Designing a minibinder against ApaG

A glycine sits in a strand of the target, Protein ApaG from a BD1-7 clade bacterium. Having no side chain, it leaves a patch of backbone open to a partner, and our 63-residue starting binder lays a leucine over it. Every structure and binding effect here is a computed prediction, and nothing has been measured.

Target sequence: MSEPQADIEIEVETQYLENESELDQSRYVFAYNIRITNHSPMPIKLVSRYWHITDADEKVQEVNGEGVVGQQPRLEEGQSFQYTSGVILDTPAGIMEGYYDFVSDLGDVIKAPIPPFTLANPASLH

Starting binder: NKVPPFDVALAEDDDDKKVKIRLSDNSEEIIEKNKSLFKELAEIYKENSGLNRDLDIVFEIVK

A model of the two together, with the target as the first chain:
């Protein structure tokens, strides 16, 4: 059985980096790990990404770029690509969201939304 | 003096068995200023990927 559309799974894990953060300088550092899995029978290539990052003061950072910083991985059926990156906020919490653009071998453009996720210093959640 | 946004992506290099840190900024000062962060990100990447912790880390500046 095949899905009617490309099935691209995006998994996100985040981690507050206490040792890299400097609270007295309003520097809050987070790592995020992304795993992208192509569940469709159609091979796809990651061609661009977009991030919309909002901190607790409603300040916005936006990132646009080709692939994932110099990589345009090609995912065959069942293949995954994983990367880790970092983000620095001026506040102890924030939200990231966005999308990846893929192109299939047939030339179809596929926009895969990244579900919004929270960045938070665990102490700030109390 | 605002610090420009940076974006770091880490990837395995199959030919050399290395963890690459790719930066969108070509400033050596940014790399040196954030060296401990990049090392920690590389360790997190190795752990999440099930990679050997002894793999070397290399930097690549992306235009």

That glycine is target Gly86, and the leucine is binder Leu41. The binder's second strand hydrogen-bonds to target Thr84 and Ser85, while its helix runs from target Glu20 to Gln82. Substitutions always refer to the binder, and each mutant is built on, and compared with, the best design so far.

We begin with Pro4Arg+Phe6Leu+Asn48Lys. Binder Pro4 has no stable contact, Phe6 rests on target Ile88, and Asn48 meets target Asn33 and Gln82. Predicted affinity increases, and we keep all three substitutions. Arg4 and Leu6 pair backbone to backbone with target Ile88 and Gly86, while Lys48 forms a salt bridge with target Glu13. Proline lacks an amide hydrogen, so replacing it plausibly helps extend the strand pairing, though the credit is shared.

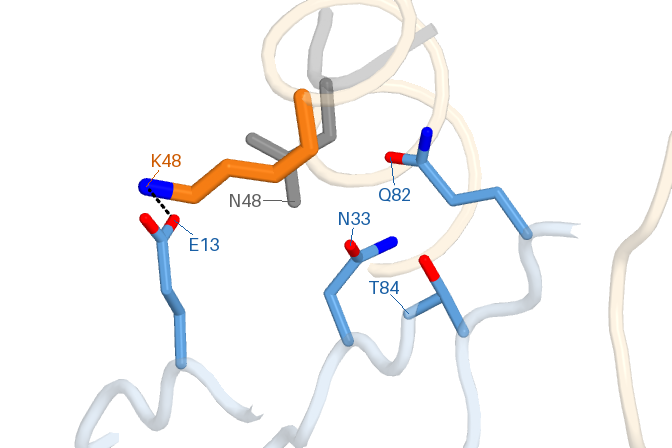
Asn48Lys near target Glu13, Asn33 and Gln82, with the old side chain gray, the new one orange and target residues blue. These views use one predicted model apiece and draw its polar contacts as dashes; only those that persist from model to model count as bonds in the text.

Next comes Leu6Ala+Ser36Lys+Val62Ala. Binder Leu6 covers target Gly86 and Ile88, Ser36 hydrogen-bonds to target Glu20, and Val62 lies against target Val69 and Gly70. Predicted affinity decreases. Both alanines only graze the target, and Lys36 touches Glu20 without a salt bridge. Lost nonpolar packing is a likely cost.

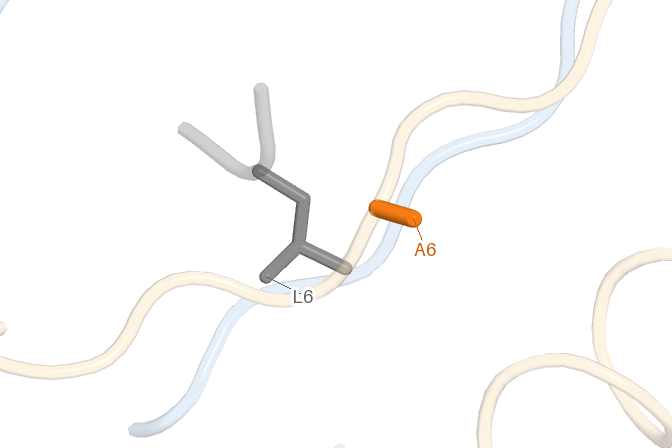
Leu6Ala, with the old binder laid onto the new pose and no target residue near enough to draw.

In Leu10Tyr+Leu23Ile+Glu40Asn, binder Leu10 starts out backbone-paired with target Thr84, Leu23 brushes target Val69, and Glu40 lies on target Leu17, near the like-charged Glu20. Here predicted affinity decreases. Tyr10 reaches target Val69, Gln71 and Phe81 but gives up the backbone bond, while Ile23 and Asn40 touch little. The ring's contacts may be a poor exchange for strand pairing.

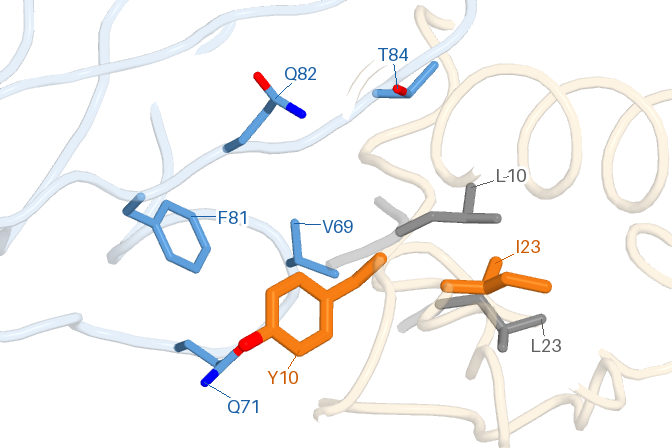
Leu10Tyr+Leu23Ile with target Val69, Gln71, Phe81 and Thr84.

Consider Asn1Arg+Arg22Glu+Glu40Val. Binder Asn1 skims target Lys59 and Asp90, Arg22 packs against target Val69 and hydrogen-bonds to Gln71, and Glu40 sits on target Leu17. The result is a decrease in predicted affinity. Glu22 gains a salt bridge with target Arg49, Val40 keeps the Leu17 contact, and Arg1 finds no steady partner. The loss of Gln71, and of packing by binder Val3, Ile44 and Val62, may outweigh the new bridge.

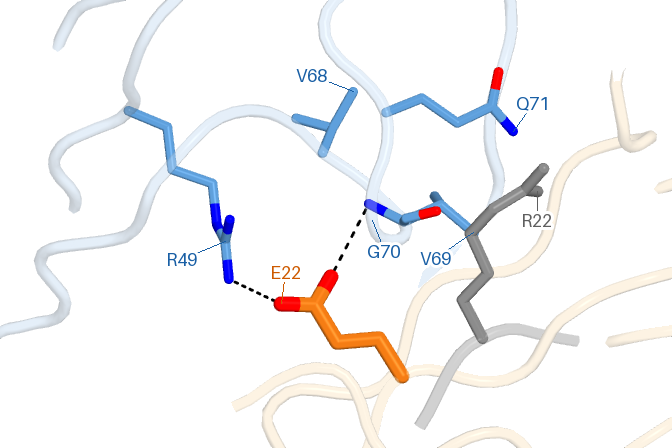
Arg22Glu with target Arg49, Val69 and Gln71.

Val3Met+Leu41Asn changes two nonpolar residues: binder Val3 touches target Ile53, Asp55 and Gln61, and Leu41 touches target Ala31 and Thr84. Predicted affinity decreases sharply. The binder can no longer be placed reliably, so there are no new contacts to read. Burying a polar amide in place of leucine could be costly, but the methionine may also contribute.

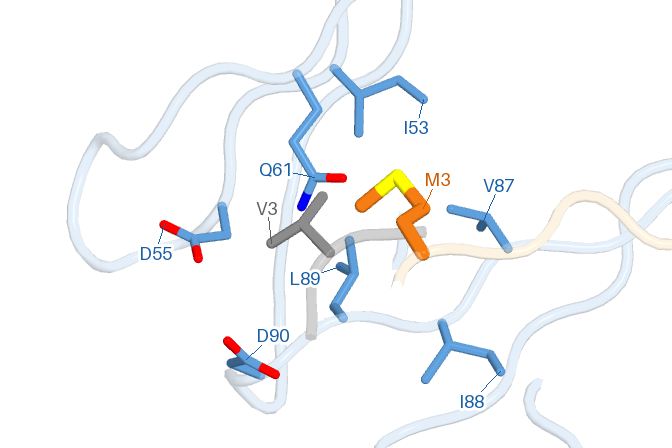
Val3Met with target Ile53, Asp55, Gln61 and Leu89.

Now take Leu6Ala+Asp7Asn+Ser49Gly. Binder Leu6 lies over target Gly86 and Ile88, Asp7 hardly reaches target Arg49 and Val69, and Ser49 hydrogen-bonds to target Gln82. There is a large decrease in predicted affinity, and the binding mode becomes uncertain. Alanine again strips side-chain bulk from position 6, and glycine may loosen the helix.

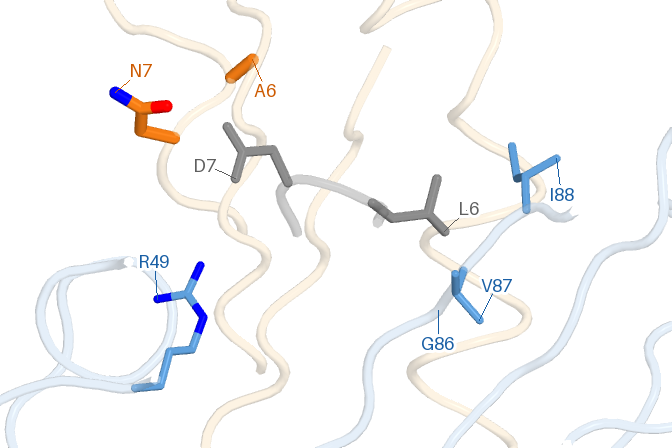
Asp7Asn and Leu6Ala, laid onto the earlier design's pose, with target Arg49, Gly86 and Ile88.

With Glu12Asp+Glu40Arg+Tyr45His, we alter binder Glu12, which grazes target Gln71; Glu40, on target Leu17; and Tyr45, which spans target Gln82, Tyr83 and Thr84. Predicted affinity decreases. Asp12 merely brushes target Phe81, while Arg40 and His45 hydrogen-bond to target Gln15 and Thr84. However, the smaller ring leaves Gln82, and binder Leu41 loses Thr84, so thinner helix packing may be responsible.

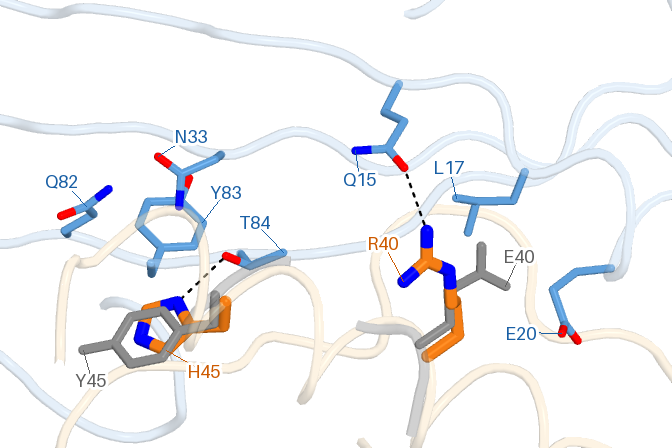
Tyr45His and Glu40Arg with target Gln15, Leu17, Gln82, Tyr83 and Thr84.

The next mutant is Asp7Ala+Arg22Lys+Glu40Asp. Binder Asp7 is marginally in contact with target Arg49, Arg22 engages target Val69 and Gln71, and Glu40 rests on target Leu17. Predicted affinity decreases steeply. Ala7 makes a backbone hydrogen bond to target Ser85, but Lys22 loses Gln71, and Asp40 leaves Leu17 while staying near target Glu20. Preserving charge evidently need not preserve contacts, perhaps because both replacements have less reach.

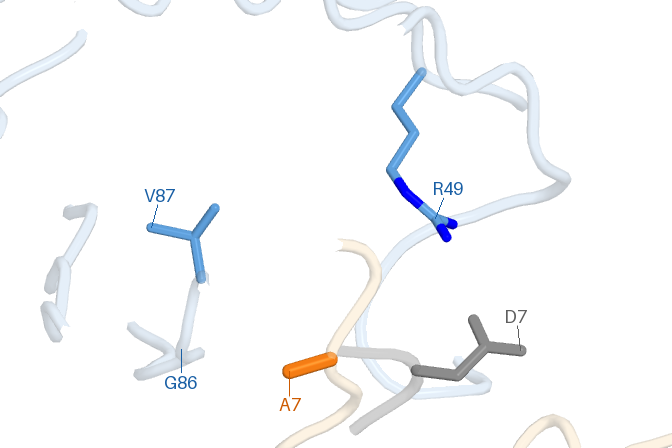
Asp7Ala with target Arg49, Gly86 and Val87.

Pro5Glu+Leu6Ile+Asp7Ala replaces consecutive residues. Binder Pro5 sits against target Ile53 and Val63, Leu6 against Gly86 and Ile88, and Asp7 loosely beside Arg49. For this mutant, predicted affinity decreases. Glu5 forms a salt bridge with target Arg49 and hydrogen bonds with Tyr32 and Trp51, and Ala7 meets target Val69. Ile6 keeps its backbone pairing but loses Ile88. The polar gains probably fail to repay the lost nonpolar contacts.

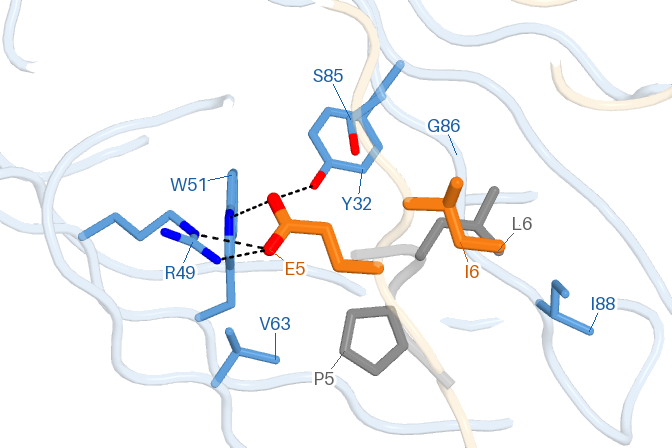
Pro5Glu+Leu6Ile with target Tyr32, Arg49, Trp51, Val63 and Ile88.

In Val3Ile+Leu10Val, the outgoing binder Val3 contacts target Ile53, Asp55 and Gln61, and Leu10 pairs with the backbone of target Thr84. Predicted affinity increases greatly, and both substitutions are carried forward. Ile3 keeps valine's partners and adds target Thr54, Lys59, Val60 and Leu89. Val10 retains the backbone bond and also packs against Thr84. Isoleucine's extra carbon seems to fill a pocket, and valine, branched at its beta carbon, is well suited to a strand.

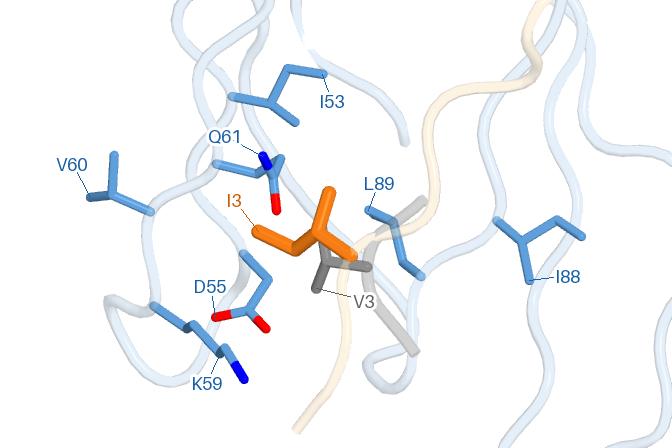
Val3Ile with target Ile53, Asp55, Lys59, Val60, Gln61 and Leu89.

We turn to Asp7Asn+Glu40Lys+Val62Ile. In the best design so far, binder Asp7 now has a salt bridge with target Arg49, Glu40 lies on target Leu17 near Glu20, and Val62 covers target Val69 and Gly70. Predicted affinity is essentially unchanged, and the mutant is not kept. Asn7 loses the bridge, Lys40 removes the like-charge pairing, and Ile62 keeps valine's contacts. These effects may be small or may cancel.

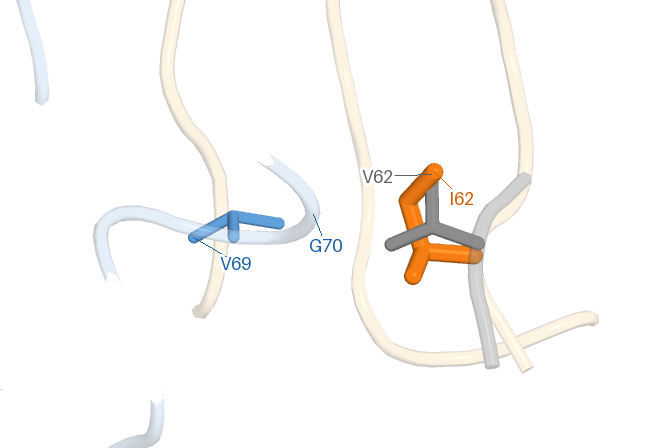
Val62Ile with target Val69 and Gly70.

Then comes Asn1Leu+Val10Leu+Glu40Lys. Binder Asn1 is barely in reach of target Lys59 and Asp90, Val10 both bonds to and packs against target Thr84, and Glu40 touches target Leu17. Predicted affinity decreases markedly. Leu1 has no steady contact, Lys40 stays on Leu17, and Leu10 keeps only the backbone bond. Binder Lys2 and Ile3 also lose contacts. This fits a preference for valine at position 10, although Leu1 could be disturbing its neighbors.

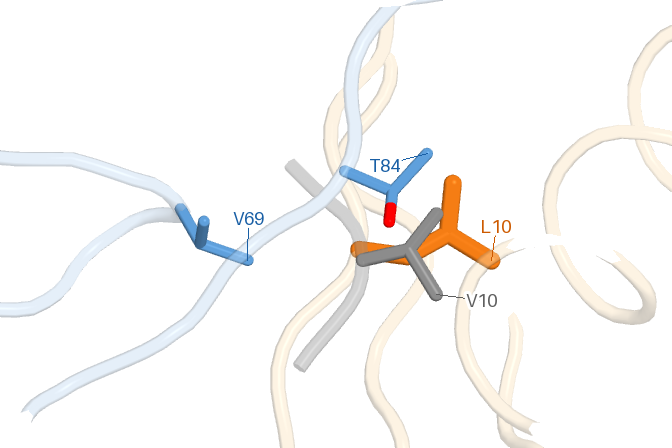
Val10Leu with target Val69 and Thr84.

Ala11Glu+Glu40Lys starts from binder Ala11 against target Phe81 and Tyr83, and Glu40 against target Leu17. A decrease in predicted affinity follows. Lys40 holds Leu17, while Glu11 trades Tyr83 for target Gln71. Since Glu40Lys also appeared in the mutant that showed no change, suspicion falls on the carboxylate placed beside aromatic rings.

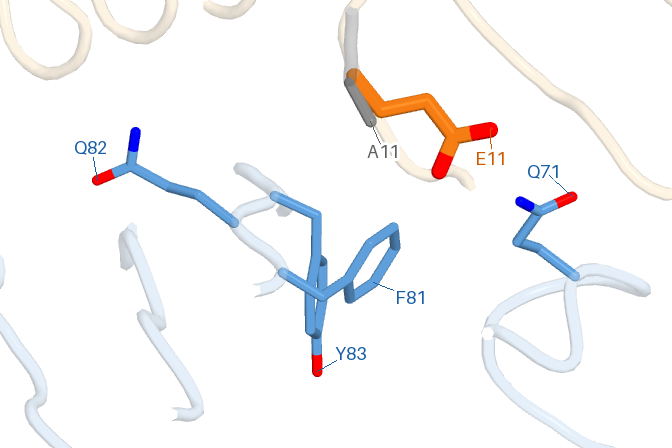
Ala11Glu with target Gln71, Phe81 and Tyr83.

In Ile3Arg+Ser36Ile+Ile44Ala, binder Ile3 begins in the pocket by target Ile53 and Leu89, Ser36 bonded to target Glu20, and Ile44 against target Gln15 and Thr84. Predicted affinity decreases by a wide margin, and no dependable bound structure emerges. A long, charged side chain probably fits the pocket poorly, but the other substitutions also remove a hydroxyl and nonpolar bulk.

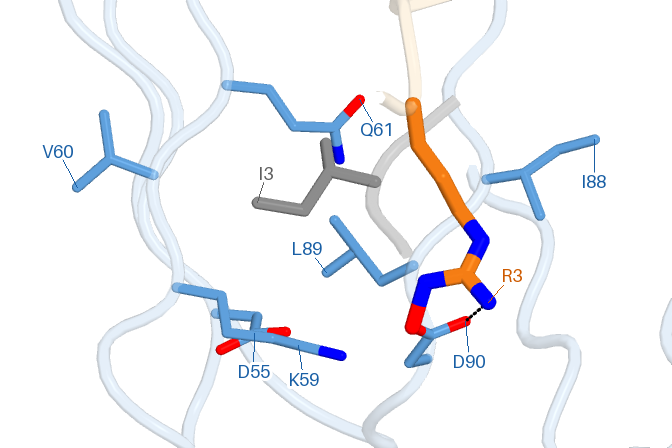
Ile3Arg with target Asp55, Lys59, Gln61 and Leu89.

Now consider Lys2Asn+Asp7Asn+Ser49Ala. Binder Lys2 bonds through its backbone to target Asp90, Asp7 bridges to target Arg49, and Ser49 only brushes target Gln82. Predicted affinity increases, making this the best design so far. Asn2 keeps the backbone pairing, adds a side-chain hydrogen bond to Asp90 and touches target Lys59. Ala49 makes a backbone bond to Gln82, and binder Tyr45 regains target Thr84. Better anchoring near the binder's N-terminus and along its helix may outweigh the salt bridge that Asn7 gives up.

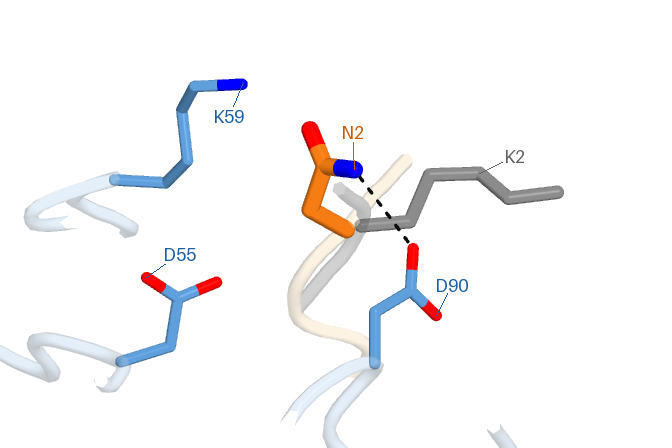
Lys2Asn with target Asp55, Lys59 and Asp90.

Ala9Ile+Ser36Gly+Glu40Asp changes binder Ala9, which lies against target Val68 and Val69; Ser36, bonded to target Glu20; and Glu40, on target Leu17. Predicted affinity decreases. Ile9 adds target Tyr83, but Gly36 loses the hydrogen bond, and Asp40 again leaves Leu17 while remaining near Glu20. The helix losses are a plausible cause, so the isoleucine cannot be judged alone.

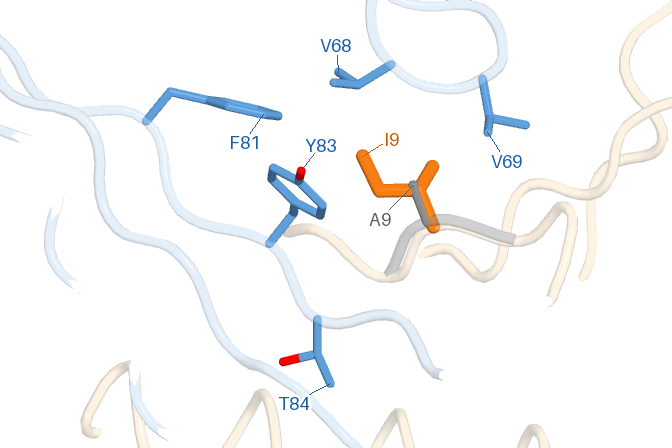
Ala9Ile with target Val68, Val69 and Tyr83.

The best design overall carries Lys2Asn+Val3Ile+Pro4Arg+Phe6Leu+Asp7Asn+Leu10Val+Asn48Lys+Ser49Ala. Its predicted affinity is far higher than the starting binder's, and its interface is modelled with confidence.

Final binder: NNIRPLNVAVAEDDDDKKVKIRLSDNSEEIIEKNKSLFKELAEIYKEKAGLNRDLDIVFEIVK

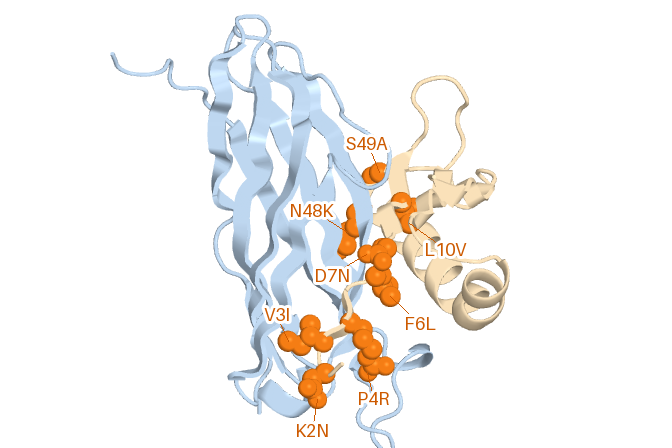
The final complex, with the target pale blue, the binder pale orange and side chains that differ from the start as orange spheres.

What does ApaG want? The predictions favor backbone pairing along target Thr84 to Asp90, supplied by binder positions 2, 4, 6, 8 and 10. Around that pairing they favor fitted nonpolar side chains: isoleucine at 3 in the pocket by target Ile53 and Leu89, proline at 5 on Val63, leucine at 6 over Gly86 and Ile88, valine at 10 on Thr84, and a small residue at 11 beside Phe81. On the helix, the favored design keeps Leu41, Ile44 and Tyr45 for packing. Its polar partners are Asn2 for target Asp90, Arg22 for Gln71, Ser36 for Glu20 and Lys48 for Glu13.

The predictions disfavor mutants that put charge at binder positions 3, 5 or 11, shrink Leu6, make Leu41 polar, or shorten Glu40 to aspartate. A salt bridge to target Arg49 appears dispensable and not worth lost packing. Because the substitutions came in groups, each preference for a single position remains an inference.